An isoleucine on a strand of the target, a CheW-like domain-containing protein from Campylobacterales, met the starting nanobody in two ways: through backbone hydrogen bonds and through side-chain packing.

Target sequence: MSEYFIFKLMDENYAIELAHVKEILVHSQVIITPLFTEPKWVEGVLNLRGEVIPVVDLRVRFGATKPLFDEETVIIVIRTEEQKLIGIIVDKIELIHEITGELLTQTDEMGIGIDPHYIKGLAKISSSQMSVVLDIDTVLNIEELTTI

Starting nanobody: QVQLQESGGGLVMTGGSLRLSCAVSGRTFDIASSAWFRQAPGKEREFVSGMRLDDGSTYSADSVKDRFTISRDKTKNTVYLQMNSLKPEDTAVYYCAAARAGVSSSSALWKAYGYWGQGTQVTVSS

The predicted pose of the binder on its target:
């Protein structure tokens, strides 16, 4: 059984394994230095206690053009399989949830609006709510980011 | 599973001091942050003081940073909040919280803490 960090992107619930999450920051309390590079979902870099890490906007990665920033906007700092740190901007935190069963893996039949290659499965949060569990390394194309 | 148990609350006069304790038990090896929050009747839960457990660095809300000190006894798995120079506006239920991720100081990030105690009442009278 694994714990998941659940967050909102454009009014939908998404999740990543809590084991990947190193730190959570309030977007309004940090300074992101823009890079003005491609792809457009790469927002820039931030300095986390002396370490410069890339920051991506997951909302833009999923097709938002000019997502809003407010007091609920957070940066989730994750550690990749290669032990690198990346910050991801999301709309807000929802909760931390332990998933006790297997994830639902037949996701393409459920009309989910993102590329199925980005999805590890679906997790049931409640009797009426599901969350899309992301393969964050695939979503971010980690090899491409680490060459910047 | 992580369980948190607060103690040390009570009634105290303005200018007095209290020390709150939070005993942490269960699967504790990967707890990365501990914090104290408080909630007065009819108000939002607010951040008081927090600590990163990897390096021991601490941070506190501006309203309390010169009066309250968070600390930890690693051998007892206990987190403390020393509250000095107490004021009537400090009256609240105080909650201990823990997270498996580092969390920056903000009342808005209370949802990032996955584990909470039941709370202990602190009442500051004049």
């Amino acid at each position: 059984m694994s714990e998941y960090f659940i967050f909102k992107l454009m009014d939908e619930n998404y999740a990543i394994e809590l084991a990947h999450v190193k730190e959570i920051l309030v977007h309004s309390q940090v300074i992101i230095t823009p890079l003005f590079t491609e792809p457009k979902w790469v927002e820039g870099v931030l300095n986390l206690r002396g370490e410069v890490i890339p920051v991506v906007d997951l909302r833009v990665r999923f097709g938002a053009t000019k997502p809003l920033f407010d007091e609920e906007t957070v940066i989730i700092v994750i550690r990749t399989e290669e032990q690198k740190l990346i910050g991801i901007i999301v709309d807000k935190i929802e909760l931390i949830h332990e998933i006790t069963g297997e994830l639902l893996t037949q996701t393409d039949e459920m009309g989910i609006g993102i590329d199925p290659h980005y999805i590890k499965g679906l997790a049931k949060i409640s009797s009426s709510q599901m969350s899309v569990v992301l393969d964050i390394d695939t979503v971010l194309n980690i090899e491409e980011l680490t060459t910047i | 599973q992580v369980q948190l148990q607060e103690s040390g609350g009570g009634l105290v006069m303005t200018g007095g001091s209290l020390r709150l304790s939070c005993a942490v038990s269960g699967r504790t090896f990967d707890i990365a942050s501990s914090a104290w929050f408080r909630q007065a009747p009819g108000k939002e839960r607010e951040f008081v003081s927090g600590m990163r457990l990897d390096d021991g660095s601490t941070y506190s809300a501006d309203s309390v940073k010169d009066r309250f000190t968070i600390s930890r006894d690693k051998t007892k798995n206990t987190v403390y909040l020393q509250m000095n120079s107490l004021k009537p506006e400090d009256t609240a239920v105080y909650y201990c919280a823990a997270a498996r991720a580092g969390v920056s100081s903000s009342s808005a990030l209370w949802k990032a803490y996955g584990y909470w105690g039941q709370g202990t009442q602190v009442t500051v009278s004049s």

That isoleucine was target I24, whose backbone paired with binder G102 and S104 in the CDR3 loop while binder L109 lay against it. Elsewhere, binder R27 and R100 formed salt bridges with target E3. Numbering is sequential along each chain, not by an antibody scheme. All structures and binding effects were computed, and would need experiments to confirm them.

## Design 1

Predicted binding shrank sharply with S to G at position 104 and A to R at position 112, compared with the starting nanobody, the first incumbent. Binder S104 had paired with the target strand, and A112 had grazed target F5, I24, I93 and I96. The variant could not be placed reliably, so contacts offered no explanation, although arginine may have suited that hydrophobic patch poorly.

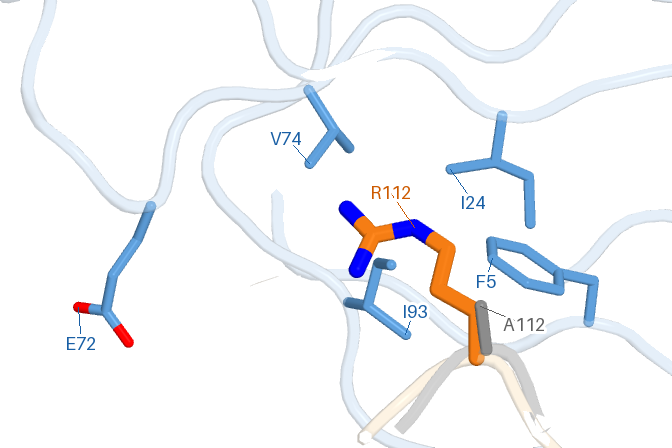
A to R at position 112, overlaid on the earlier pose, with the old side chain gray, the new one orange and target F5, I24, V74 and I93 blue. Dashes in these pictures mark polar contacts in a single prediction; the text goes by what most predictions agree on, which may be fewer bonds.

## Design 2

With G to A at position 102 and Y to L at position 113, the nanobody was predicted to bind worse than the incumbent. Binder A102 kept its backbone bonds and touched target E23, while L113 reached target F5 and I24. However, binder S104 lost its backbone pairing with target I24, which may have outweighed the added packing.

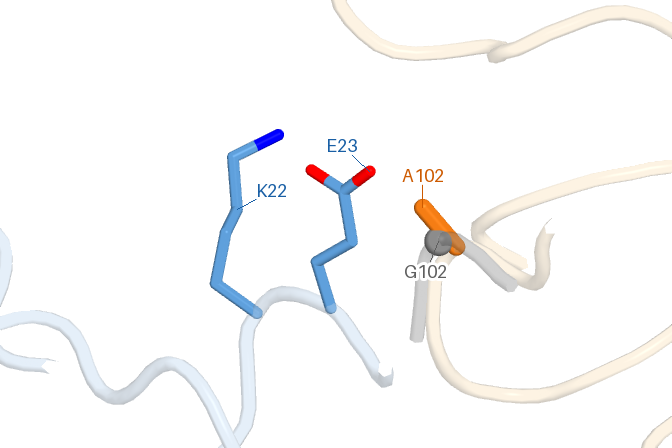
G to A at position 102, beside target K22 and E23.

## Design 3

After A to K at position 108, modelled engagement of the target intensified. The alanine had scarcely reached target E71, whereas lysine rested against it. A long, positive side chain plausibly suited this acidic loop residue. The design became the incumbent.

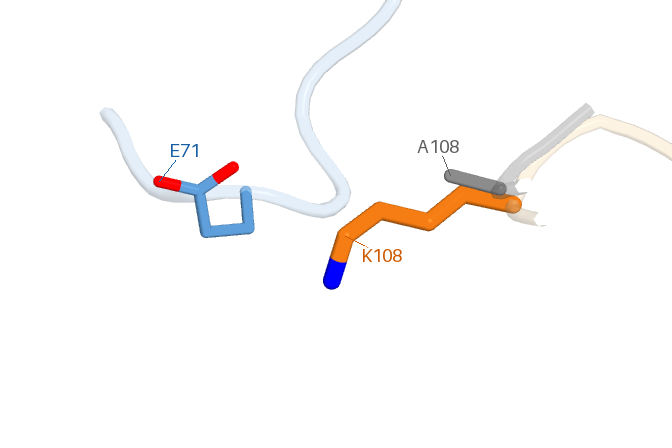
A to K at position 108, beside target E71.

## Design 4

The binder bearing G to N at position 102 and L to D at position 109 was expected to stick far worse than the incumbent. Binder N102 preserved the backbone pairing, but D109 gave up leucine's packing against target I24 and V26. Placing a carboxylate beside those nonpolar residues was probably costly, though neither change was tested alone.

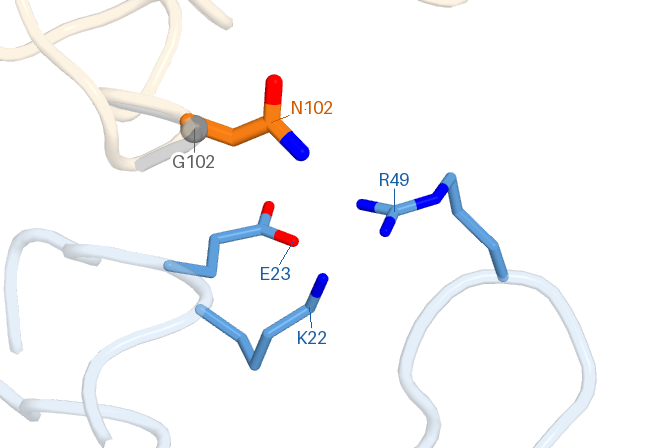
G to N at position 102, with target K22, E23 and R49.

## Design 5

Together, R to Y at position 100 and K to Y at position 108 hurt predicted binding badly. Binder Y100 touched target L18 and A19 but lacked the salt bridge to E3, and binder Y108 lay against target V26 instead of E71. Aromatic packing apparently did not make up for leaving both acidic partners.

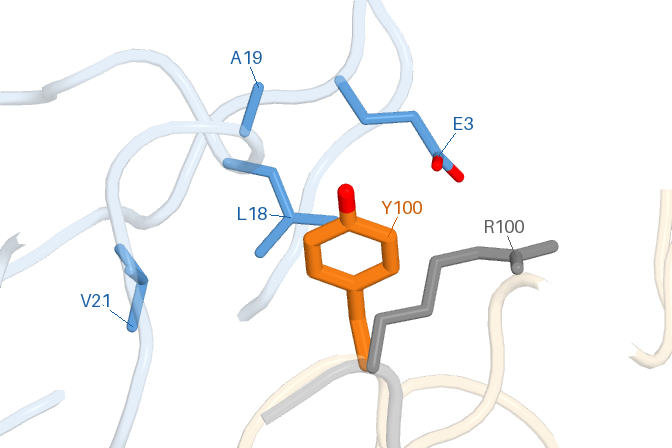
R to Y at position 100, with target E3, L18, A19 and V21.

## Design 6

With R to Q at position 100 and G to K at position 102, computed binding strength grew. Binder Q100 stayed against target L18 without the salt bridge to E3. Binder K102 retained backbone bonds to target K22 and I24 and packed against acidic E23, which lost its salt bridge to binder R52. Lysine may have complemented E23 enough to offset lying near the target's positive R49. Both changes were carried forward.

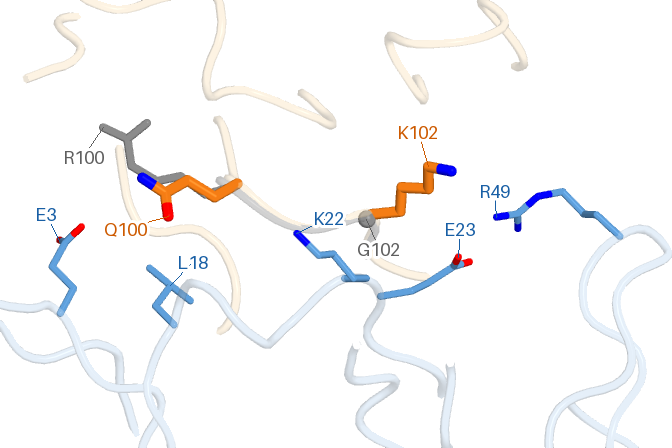
R to Q at position 100 and G to K at position 102, with target E3, L18, E23 and R49.

## Design 7

The variant with S to T at position 106 was predicted to bind far worse than the incumbent. Serine had brushed target V26 and Q29, and threonine brushed only Q29. Neighbouring binder S105 lost its backbone hydrogen bond to Q29. The branched side chain may have disturbed the loop, but the contacts did not explain so large a loss.

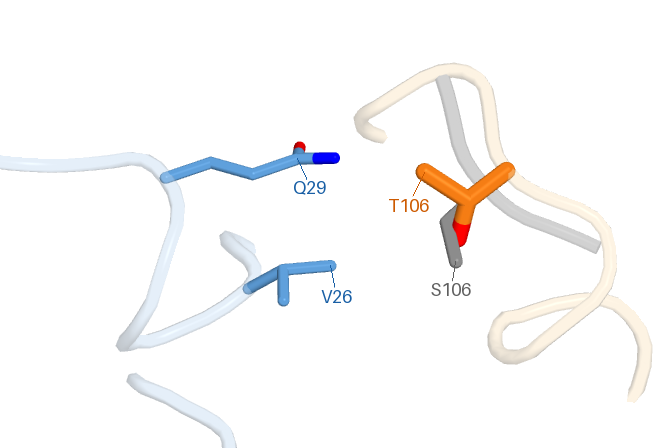
S to T at position 106, near target V26 and Q29.

## Design 8

After V to I at position 103 and Y to V at position 113, modelled engagement waned. Both positions went from glancing contact to packing, I103 against target I24 and V113 against target F5, I24 and I96. Meanwhile, binder S104 and S105 each lost a hydrogen bond, to target I24 and Q29 respectively, suggesting that the loop had shifted unfavorably.

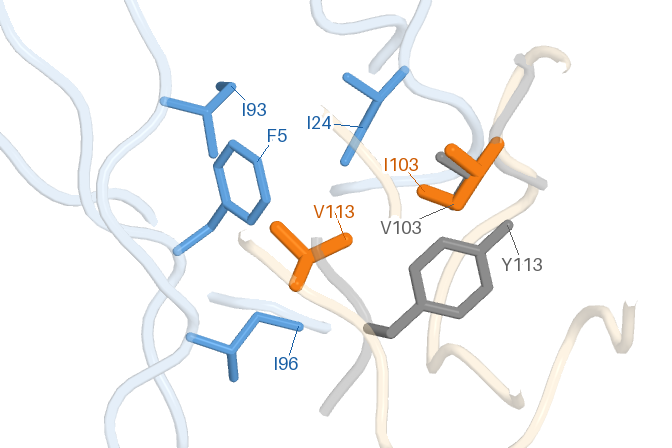
V to I at position 103 and Y to V at position 113, with target F5, I24, I93 and I96.

## Design 9

The binder bearing S to K at position 105 and K to E at position 108 was expected to stick about as well as the incumbent, which stayed in place. Binder K105 kept the backbone hydrogen bond to target Q29, while E108 lost lysine's packing and salt bridge with target E71. Either that interaction was dispensable here or something compensated, perhaps binder L109 newly touching target I93.

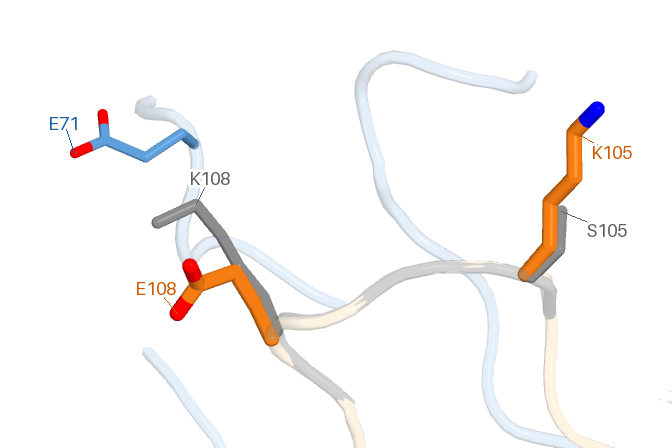
S to K at position 105 and K to E at position 108, with target E71.

## Design 10

Combining R to Y at position 52 with S to Q at position 104 helped predicted binding. In CDR2, binder R52 had pressed against target R49, a like-charge pairing that the lightly touching tyrosine removed. Binder Q104 kept its backbone pairing with target I24, while its longer side chain packed against L25 and hydrogen-bonded to the backbone of V26 instead of I24. Either effect could have contributed, and both changes entered the incumbent.

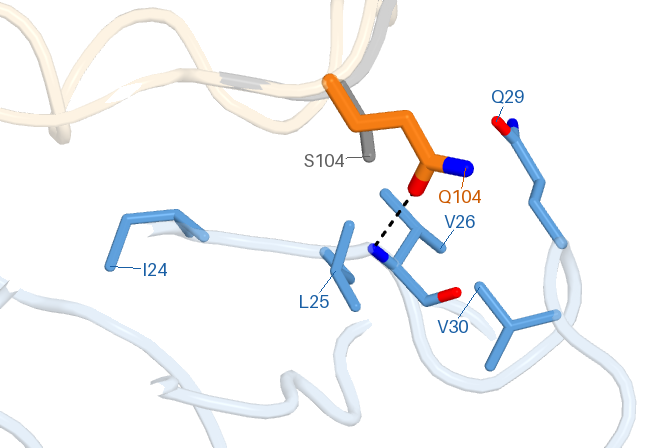
S to Q at position 104, with target I24, L25, V26 and Q29.

## Design 11

With R to G at position 27 and S to Y at position 106, computed binding strength shrank. Binder position 27, in CDR1, had no lasting target contact before or after. Binder Y106 leaned on target V26, which serine had only skimmed, but binder Q100 lost its hydrogen bond to target E3 and binder L109 left target L25. The cost may therefore have been indirect.

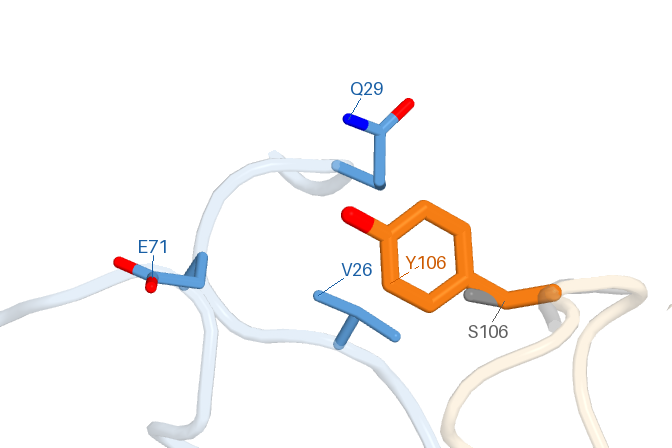
S to Y at position 106, with target V26, Q29 and E71.

## Design 12

The variant with Q to E at position 104 and K to A at position 108 was predicted to bind worse than the incumbent. Binder E104 kept glutamine's contacts and added target Q29, while A108 no longer reached target E71. Undoing the gain of design 3 was a plausible cause, although partly burying a charge at position 104 could also have mattered.

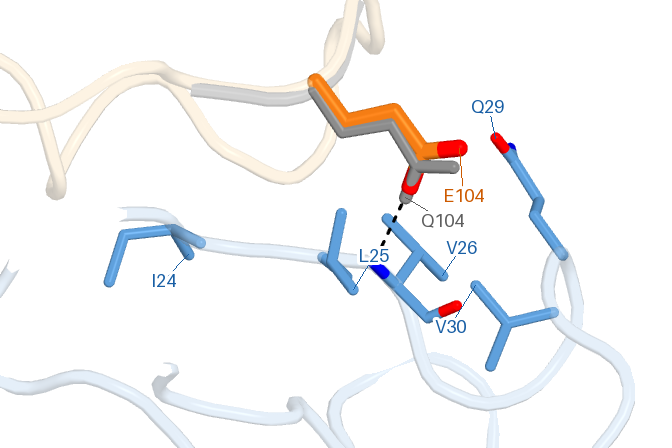
Q to E at position 104, with target I24, L25, V26 and Q29.

## Design 13

After A to N at position 112 and Y to V at position 115, modelled engagement waned steeply. Binder N112 added target I93 to alanine's contacts with F5 and I24, but put a polar amide in hydrophobic surroundings. Binder V115 lacked the hydroxyl that had bonded to target E3. Both were plausible liabilities.

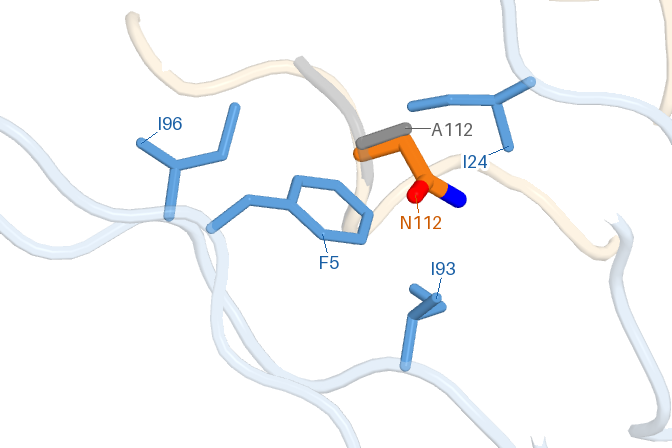
A to N at position 112, with target F5, I24, I93 and I96.

## Design 14

The binder bearing L to F at position 109 was expected to stick worse than the incumbent. The ring retained leucine's contacts with target I24, L25 and V26 and added V74 and I93. Yet binder K111 came away from target I93, and binder A112 from target I24, suggesting that the extra bulk displaced its neighbours.

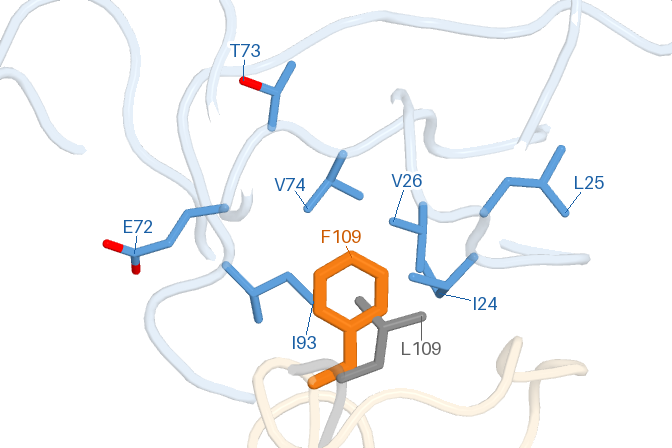
L to F at position 109, with target I24, L25, V26, V74 and I93.

## Design 15

Changing Q to L at position 104 greatly hurt predicted binding. Leucine kept the backbone pairing with target I24 and packed against L25, V26 and Q29, but could not reproduce glutamine's hydrogen bond to the V26 backbone. Binder Y115 also lost its bond to target E3. This single change suggested that position 104 needed a polar group able to reach the target backbone.

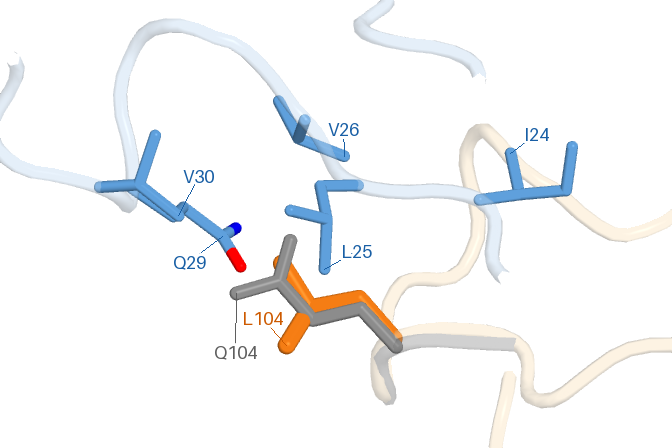
Q to L at position 104, with target I24, L25, V26 and Q29.

## What the target favored

Design 10 was the best overall, with predicted binding far better than the start and a confidently modelled interface. It carried R to Y at position 52, R to Q at 100, G to K at 102, S to Q at 104 and A to K at 108.

Final sequence: QVQLQESGGGLVMTGGSLRLSCAVSGRTFDIASSAWFRQAPGKEREFVSGMYLDDGSTYSADSVKDRFTISRDKTKNTVYLQMNSLKPEDTAVYYCAAAQAKVQSSSKLWKAYGYWGQGTQVTVSS

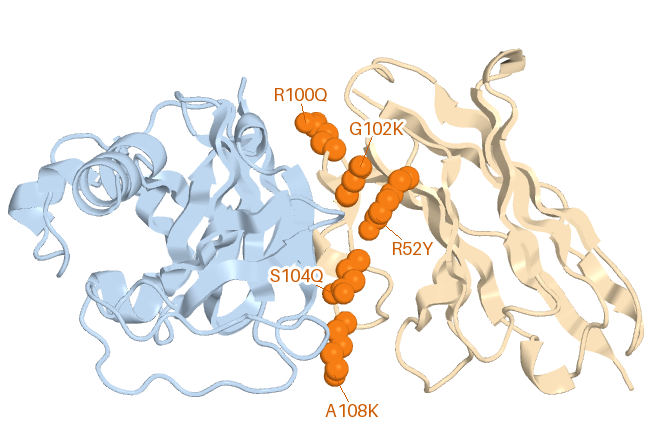
The final complex, with the target pale blue, the binder pale orange and side chains differing from the start as orange spheres.

The predictions favored a CDR3 that paired its backbone with target K22 and I24 through binder positions 102 and 104, with lysine at 102 beside target E23 and glutamine at 104 bonding to the target's V26 backbone. Leucine at 109 and a small alanine at 112 covered the hydrophobic surface around target I24, while binder K111 lay against target I93 and E94. Binder Q100 and Y115 offered hydrogen bonds to target E3. Lysine at 108 beat alanine beside target E71, though it was not indispensable, and a neutral residue at 52 avoided like-charge contact with target R49.

The predictions disfavored leucine at 104, threonine at 106 and phenylalanine at 109, and paired changes also cautioned against polar or charged residues at 109 and 112. Added packing repeatedly failed to improve modelled binding when it came at the expense of hydrogen bonds to the target strand or the fit of neighbouring residues.